# Shaping a minibinder for a Tenacibaculum oxygenase

Our target is a 2OG-Fe(II) oxygenase, or possibly one domain of it, from Tenacibaculum sp. GRR-S3-23.

Target sequence: MFNTCDDELRKSTVVFIENTPENEWIYNRLAGLAIQCNNERYWFDLLGFHNNLQLASYTEGDFFDWHLDFGAGEISDRKLSISMQLSDSDDYEGGDLQFMMNQKIVTAPREKETIIVFPSFMMHLVTPITKGVRKSMVGWIAGPPYR

We start with a 68-residue minibinder: MPPYFEFDDEDDFPIFRVPLTDEEEEEARRAAREWAEENGMPGLADNLFFTLEEAERLDEYLRRHLGR

This is the structural model for those sequences.
């Protein structure tokens, strides 16, 4: 059902990237890509980013265990998750973004600047970092609540 | 013809957009414009890919605002 302790679910550091005139182009690019993916595959009704983008950093020993980005309360309106790889793949070991799909694990590409779009209800994790630093930029596009 | 994503059936749920090379940018711009028009969203065309120059701009911004 739930993990027994939040300290055992995720270890990372997070900084926020505010939507300002200087940053608006980043938000627009991610939104555009998400809209394209949605139109081609997912067909959610989308309202846009309701929260700031996060810059997540994972250093040695850091991880994010199996979880959904969607849940009760304040995150119940999330439809699509967007992740952008920000570290060169050679700058870290471990730190793979992986998805559970019908008991098969799918691993995202490690190339810097790869953008990953997926429904917020997909089970995923970041494997432990064993060396170096993995950085990613993460955001969530909201839509009308499920009824 | 809409832009084509190469996925196998097992990987259809997450969508991965790998970065473009310099040589691919002109074709990506054309493909983005075509997709946007075909889907009734012409204003989106400039927001369907990152250029190498934009990736460098993002790197500089992140370094400046997040420290070293």
């Amino acid at each position: 059902m739930f993990n027994t302790c939040d300290d055992e679910l995720r270890k990372s550091t997070v900084v926020f990237i505010e939507n300002t005139p200087e940053n608006e182009w980043i938000y627009n690019r991610l939104a555009g890509l998400a809209i394209q993916c949605n139109n081609e595959r997912y067909w959610f009704d989308l309202l846009g980013f309701h929260n700031n983008l996060q810059l997540a950093s994972y250093t040695e020993g850091d991880f994010f265990d199996w979880h959904l980005d969607f849940g009760a309360g304040e995150i119940s309106d999330r439809k699509l998750s967007i992740s952008m790889q920000l570290s060169d793949s050679d700058d870290y070991e471990g730190g793979d973004l992986q998805f559970m799909m019908n008991q098969k694990i799918v691993t995202a590409p490690r190339e810097k600047e790869t953008i990953i779009v997926f429904p917020s209800f997909m089970m995923h994790l970041v494997t432990p970092i064993t060396k170096g630093v993995r950085k990613s930029m993460v955001g969530w596009i909201a839509g009308p609540p499920y009824r | 013809m809409p832009p084509y994503f190469e996925f196998d059936d097992e990987d259809d749920f997450p969508i991965f957009r790998v970065p473009l090379t310099d040589e691919e940018e002109e074709e990506a711009r054309r493909a983005a414009r075509e997709w946007a028009e075909e889907n009734g969203m012409p204003g989106l065309a400039d927001n369907l890919f990152f250029t190498l120059e934009e990736a460098e701009r993002l790197d500089e911004y992140l370094r400046r605002h997040l420290g070293r």

The site has two sides. On one, the binder's second strand pairs with the target strand carrying I115 and V117. On the other, the binder's helices lie across the target helix bearing W25, R29 and Q36. Every structure and binding effect we discuss is computed, and none is measured in a laboratory.

## F16Y, R17S and F49L

F16Y, R17S and F49L on the target: probable impairment, and a large one. The pose shifts. On the binder's second strand, position 16 leaves the hydrophobic patch around target V106 and I116 and takes over R17's backbone hydrogen bond to I115. S17 loses the arginine's bond to target Q36, while L49, in a loop, gains a backbone bond to R29. We cannot single out a culprit.

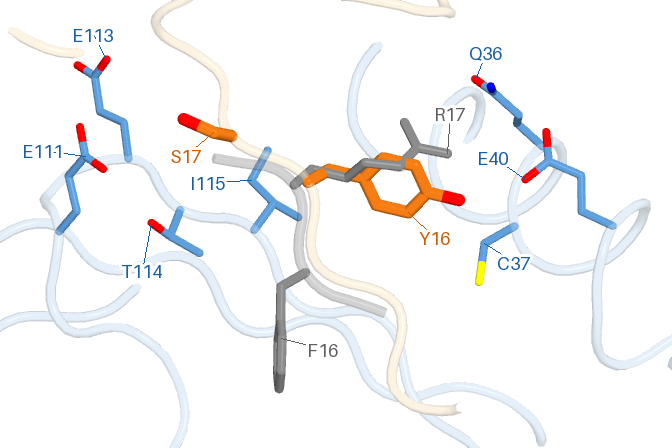
F16Y and R17S near target Q36, E113 and I115, with old side chains gray, new ones orange and target residues blue. Here and below, any dashes link polar atoms that lie close in one sampled model; the discussion ignores those that don't recur across predictions.

## F7I, F13I and F16I

The model says these replacements strengthen the interface. Binder I7, on the first strand, reaches target M101 and V106, where phenylalanine had no steady contact. I13 trades target Y42 and P119 for F99, and I16 settles against L33 and I115.

The strand slides again, so sliding alone is no recipe. Branched hydrophobic side chains may suit the new alignment. This mutant becomes the running best.

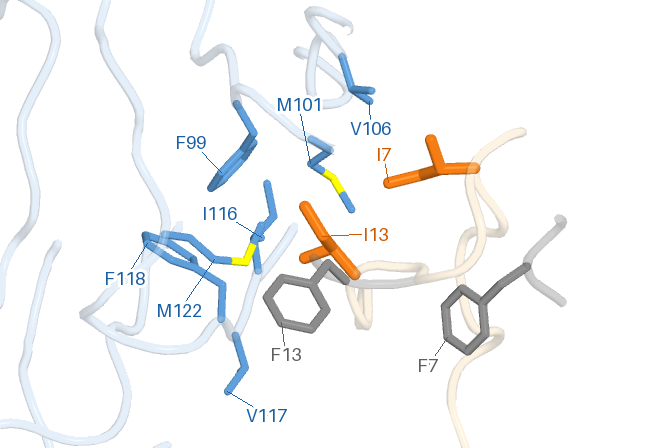
F13I and F7I near target F99, M101 and V106, with the old binder laid onto the new pose.

## D9N, D59P and G67L

If we introduce D9N, D59P and G67L, predicted binding weakens sharply. The model cannot place the binder reliably. Neither loop residue, D9 or G67, had a steady contact, but D59 in the third helix formed a salt bridge with target K112. Proline removes that charge and tends to break helices, making it our likeliest suspect.

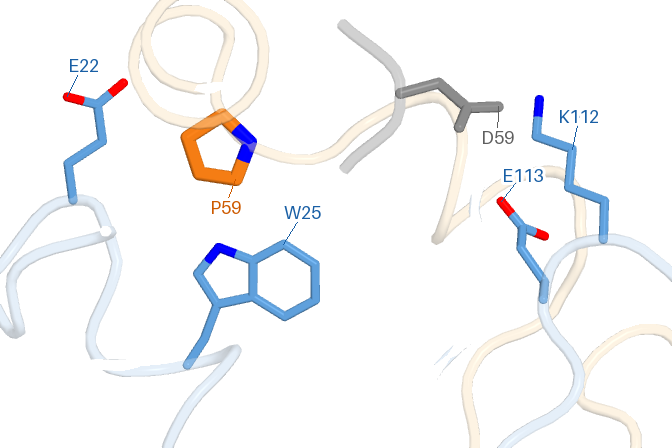
D59P near target K112 and E113, with the mutant laid onto the earlier pose.

## P14L, I16Y and H65V

Predicted affinity for this mutant stays about the same. Binder L14 has the backbone NH that proline lacks and bonds to target V117, but loses contact with R41. Y16 keeps the isoleucine's partners, and position 65 remains peripheral. We keep the running best.

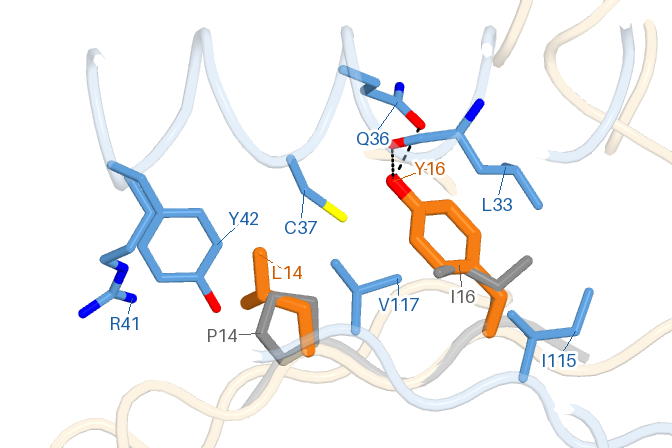
P14L and I16Y near target L33, Y42, I115 and V117.

## L44N, E54R and L62V

Per the model, these replacements probably lower affinity a great deal, and no dependable complex emerges. Binder L44, in the second helix, had covered target G32 and I35, a poor setting for polar asparagine. In the third helix, L62 touched target L86, and E54 paired with R29. Arginine at 54 would turn that attraction into repulsion.

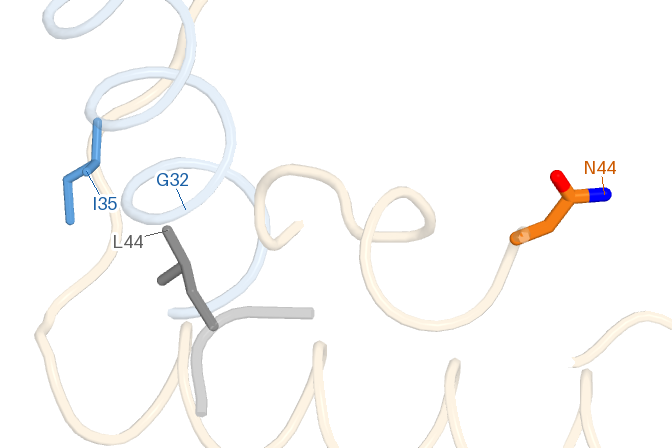
L44N near target G32 and I35, with the mutant laid onto the earlier pose.

## P14F and L62V

Now, when it comes to P14F and L62V, predicted binding gets better. Binder F14 makes the backbone bond to target V117 and spreads across C37, E40, R41 and Y42. Leucine made that bond too, so the ring's broader reach may be what matters. V62 keeps the contact with target L86. Both go into the new running best.

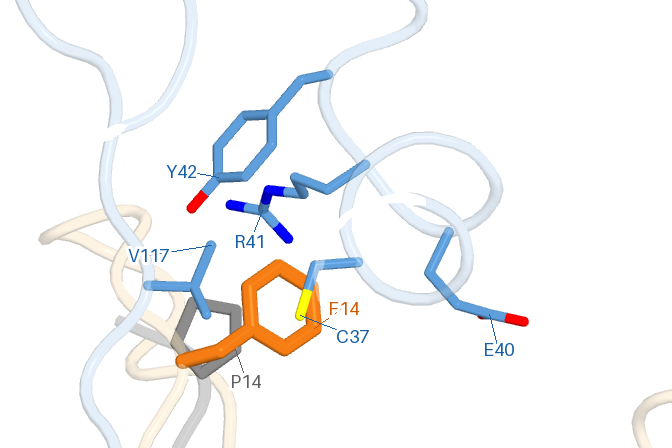
P14F among target C37, E40, R41, Y42 and V117.

## Y4R, N47P and V62A

Y4R, N47P and V62A on the target: probable impairment, again large. Binder position 4 makes no steady contact either way, and A62 swaps target L86 for L55. In the second helix, N47 touched target N28 and hydrogen-bonded to R29; proline offers only a backbone bond and may distort the helix. Binder W35 also loses its bond to E40.

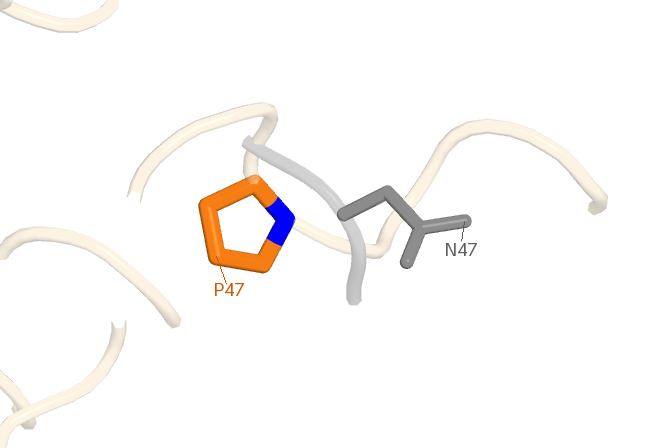
N47P, with the old binder laid onto the new pose and no target residue close enough to draw.

## D11M, L48A and E54M

The model says this combination greatly weakens the interface. Binder M11 extends from its loop to target K104 and V106, beyond aspartate's contact with M101. But A48, in the second helix, no longer reaches G32, and M54 cannot form the salt bridge with R29. Those losses plausibly outweigh the added contact.

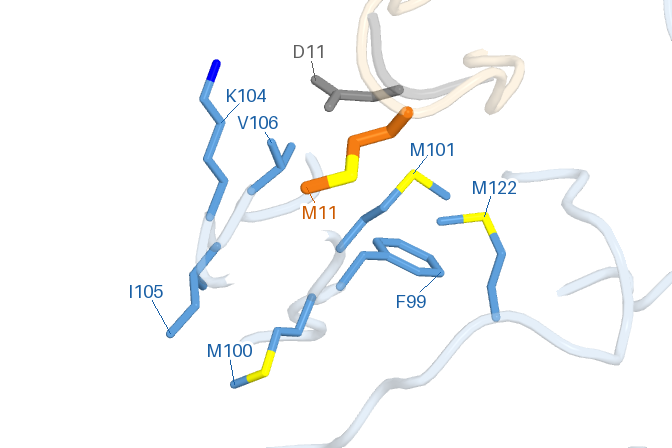
D11M near target M101, K104 and V106.

## I16F and D46R

With I16F and D46R, binding is expected to stay about the same. Binder F16 adds contact with target C37 and V117, while R46, in the second helix, brings positive charge close to R29. The effects may cancel, or both may be small. Neither is carried forward.

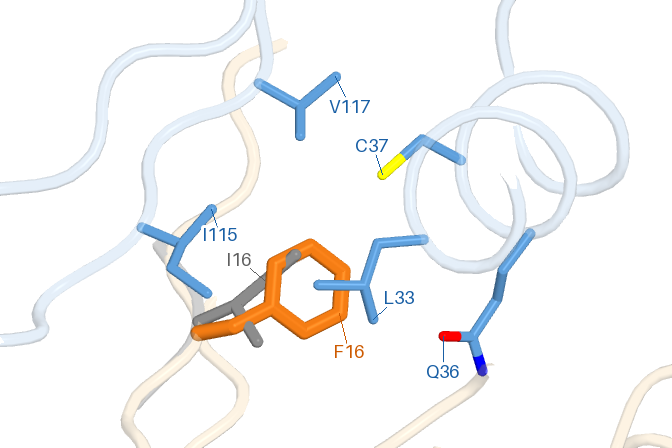
I16F near target L33, C37 and V117.

## Y4R and E54Q

Predicted affinity for this variant is essentially unchanged. Binder R4 stays clear of the target. Q54 still lies against target W25 and turns the R29 salt bridge into a hydrogen bond. So position 54 apparently needs no negative charge if it can accept that bond. The running best stands.

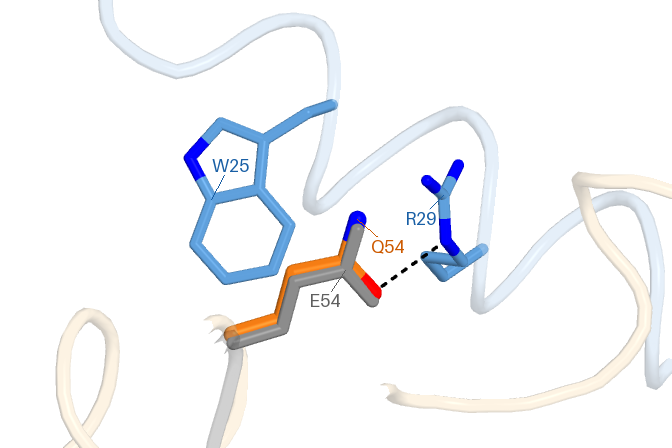
E54Q beside target W25 and R29.

## D9S, I13L and L58D

Per the model, these replacements probably cut affinity severely, leaving the binder's position uncertain. Binder D9 only grazed target R41, and leucine is a conservative substitute for I13 near F99 and F118. L58, however, rested against target M84 and M137 from the third helix. Putting a charge among those methionines is the likeliest problem.

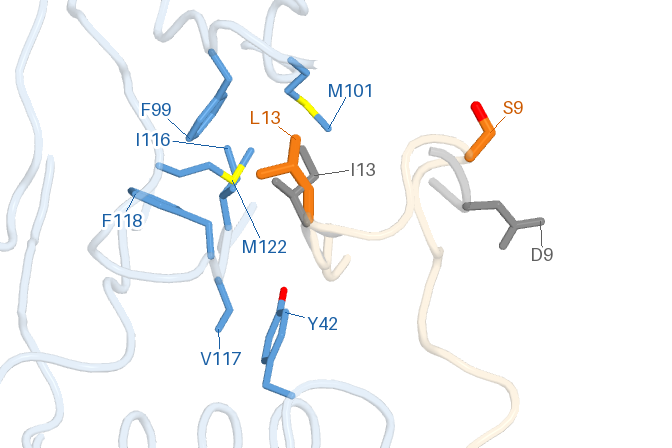
I13L and D9S, with target Y42, F99, M101 and F118.

## I7T, R17I and E54R

As for I7T, R17I and E54R, predicted binding gets much worse, with no trustworthy placement. Binder I7 now only skims target R41, and R17 only skims P109, E113 and T114. E54 has more to lose. Both mutants carrying E54R fare this badly, which fits repulsion from target R29, though neither isolates it.

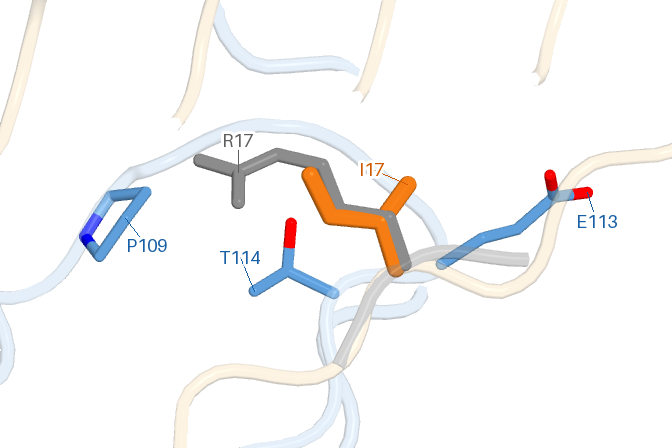
R17I near target P109, E113 and T114.

## N39Q, F50L and R57F

N39Q, F50L and R57F on the target: probable impairment, by a wide margin. In the first helix, binder position 39 loses its hydrogen bond to the target's own N39. Loop residue F50 spanned target W25, R29 and I115; leucine reaches W25 and E113 instead, perhaps filling the space poorly. F57 keeps the arginine's contact with W25 and adds E22.

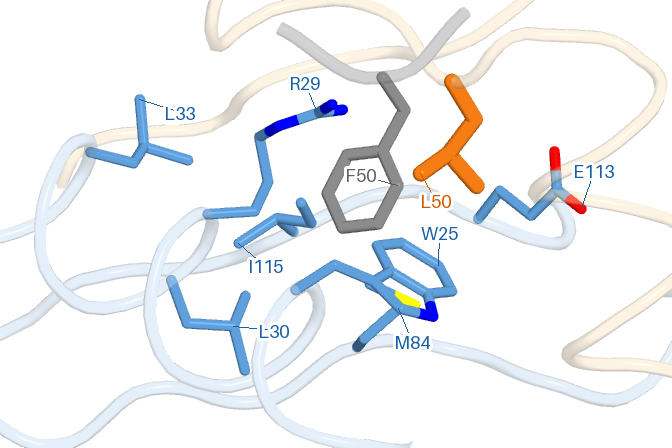
F50L among target W25, R29, E113 and I115.

## I15A and V62A

The model says I15A and V62A leave the interface about as strong as before. Binder A15 keeps target P109 but loses I116, and A62 again exchanges L86 for L55. We adopt neither. Since V62A and Y4R each appear in a neutral mutant, N47P looks like the cause of their earlier shared decline.

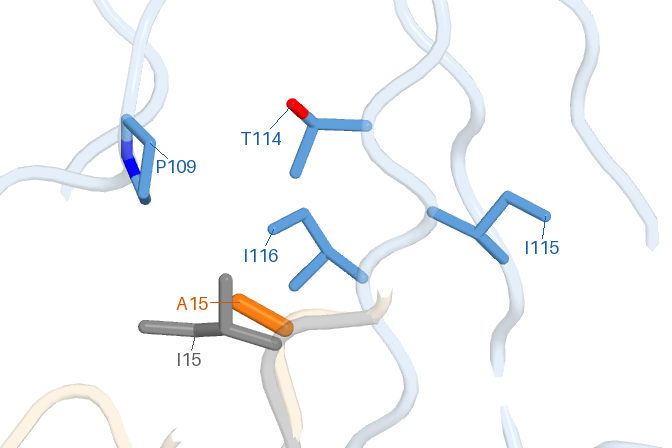
I15A near target P109 and I116.

## E10V and N39V

If we introduce E10V and N39V, predicted binding weakens. Binder loop residue E10 gives up a salt bridge with target K104 and a backbone bond to N102. V39 cannot make the asparagine's hydrogen bond to target N39. Both valines make only glancing contact, so the lost polar interactions probably explain the decline.

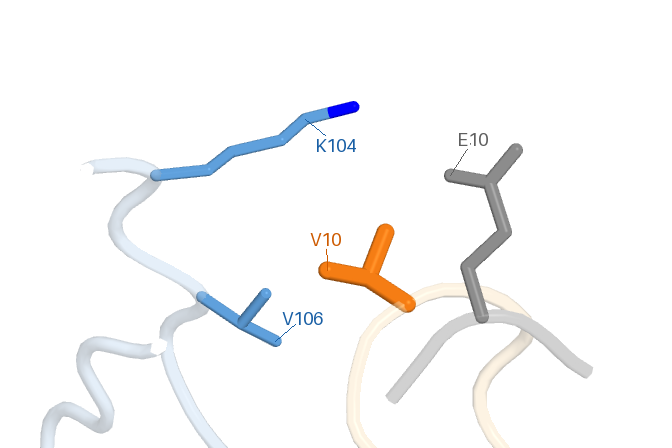
E10V near target K104 and V106.

## D11T, A55S and Y61L

Predicted affinity for this mutant goes up. Binder T11 keeps target M101 and adds V106 and M122, hydrophobic neighbours that plausibly prefer threonine to aspartate. In the third helix, S55 hydrogen-bonds to target E113, which alanine could only brush. L61 keeps target I17 but gives up N23 and L55, so its contacts show no obvious benefit. All three enter the running best.

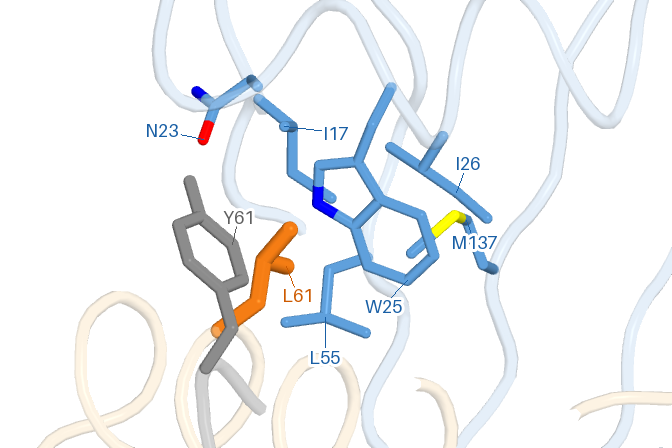
Y61L near target I17, N23 and L55.

## G43D, F50M and E54H

Per the model, these replacements probably lower affinity. Binder loop residue D43 finds no steady partner. M50 keeps only target R29 from the phenylalanine's broad pocket, which includes W25, I26, M84 and I115. H54 stays near W25 and R29 but loses the salt bridge. We keep the running best.

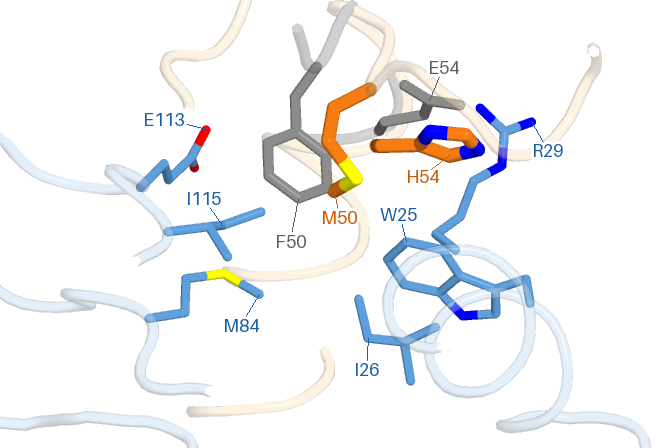
F50M and E54H near target W25, I26, R29, M84 and I115.

## What this target wants

The overall best carries F7I, D11T, F13I, P14F, F16I, A55S, Y61L and L62V. Its interface is confidently modelled, and its predicted binding is far better than the starting design's.

Final sequence: MPPYFEIDDETDIFIIRVPLTDEEEEEARRAAREWAEENGMPGLADNLFFTLEESERLDELVRRHLGR

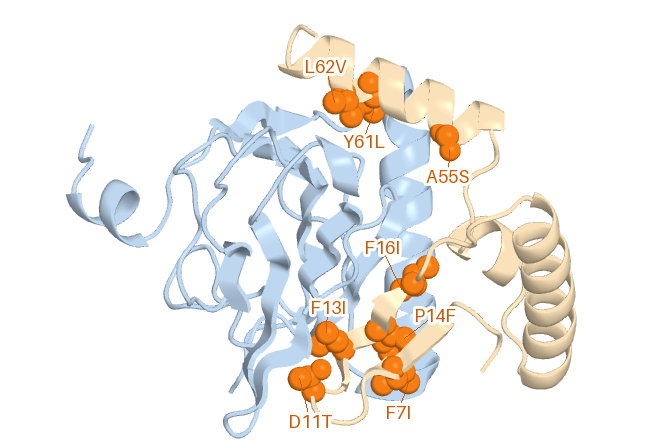
The final complex, with the target pale blue, the binder pale orange and side chains that differ from the start as orange spheres.

The predictions favor a hydrophobic binder strand bonded to target I115 and V117. That means isoleucine at 13, a phenylalanine at 14 reaching toward R41 and Y42, and isoleucine or an aromatic at 16. Just before the strand, they favor E10 facing target K104 and threonine at 11.

On the helical side, they favor binder F50 in its pocket, leucines at 44, 48 and 58, and glutamate or glutamine at 54 facing target R29. Binder S55 and D59 supply partners for target E113 and K112, while positions 15 and 62 tolerate alanine.

Because replacements come in groups, the cautions are inferences. The predictions argue against arginine at 54, charge at 58, proline at 47 or 59, a smaller residue at 50, and replacing the polar side chains at 10 and 39 with valine.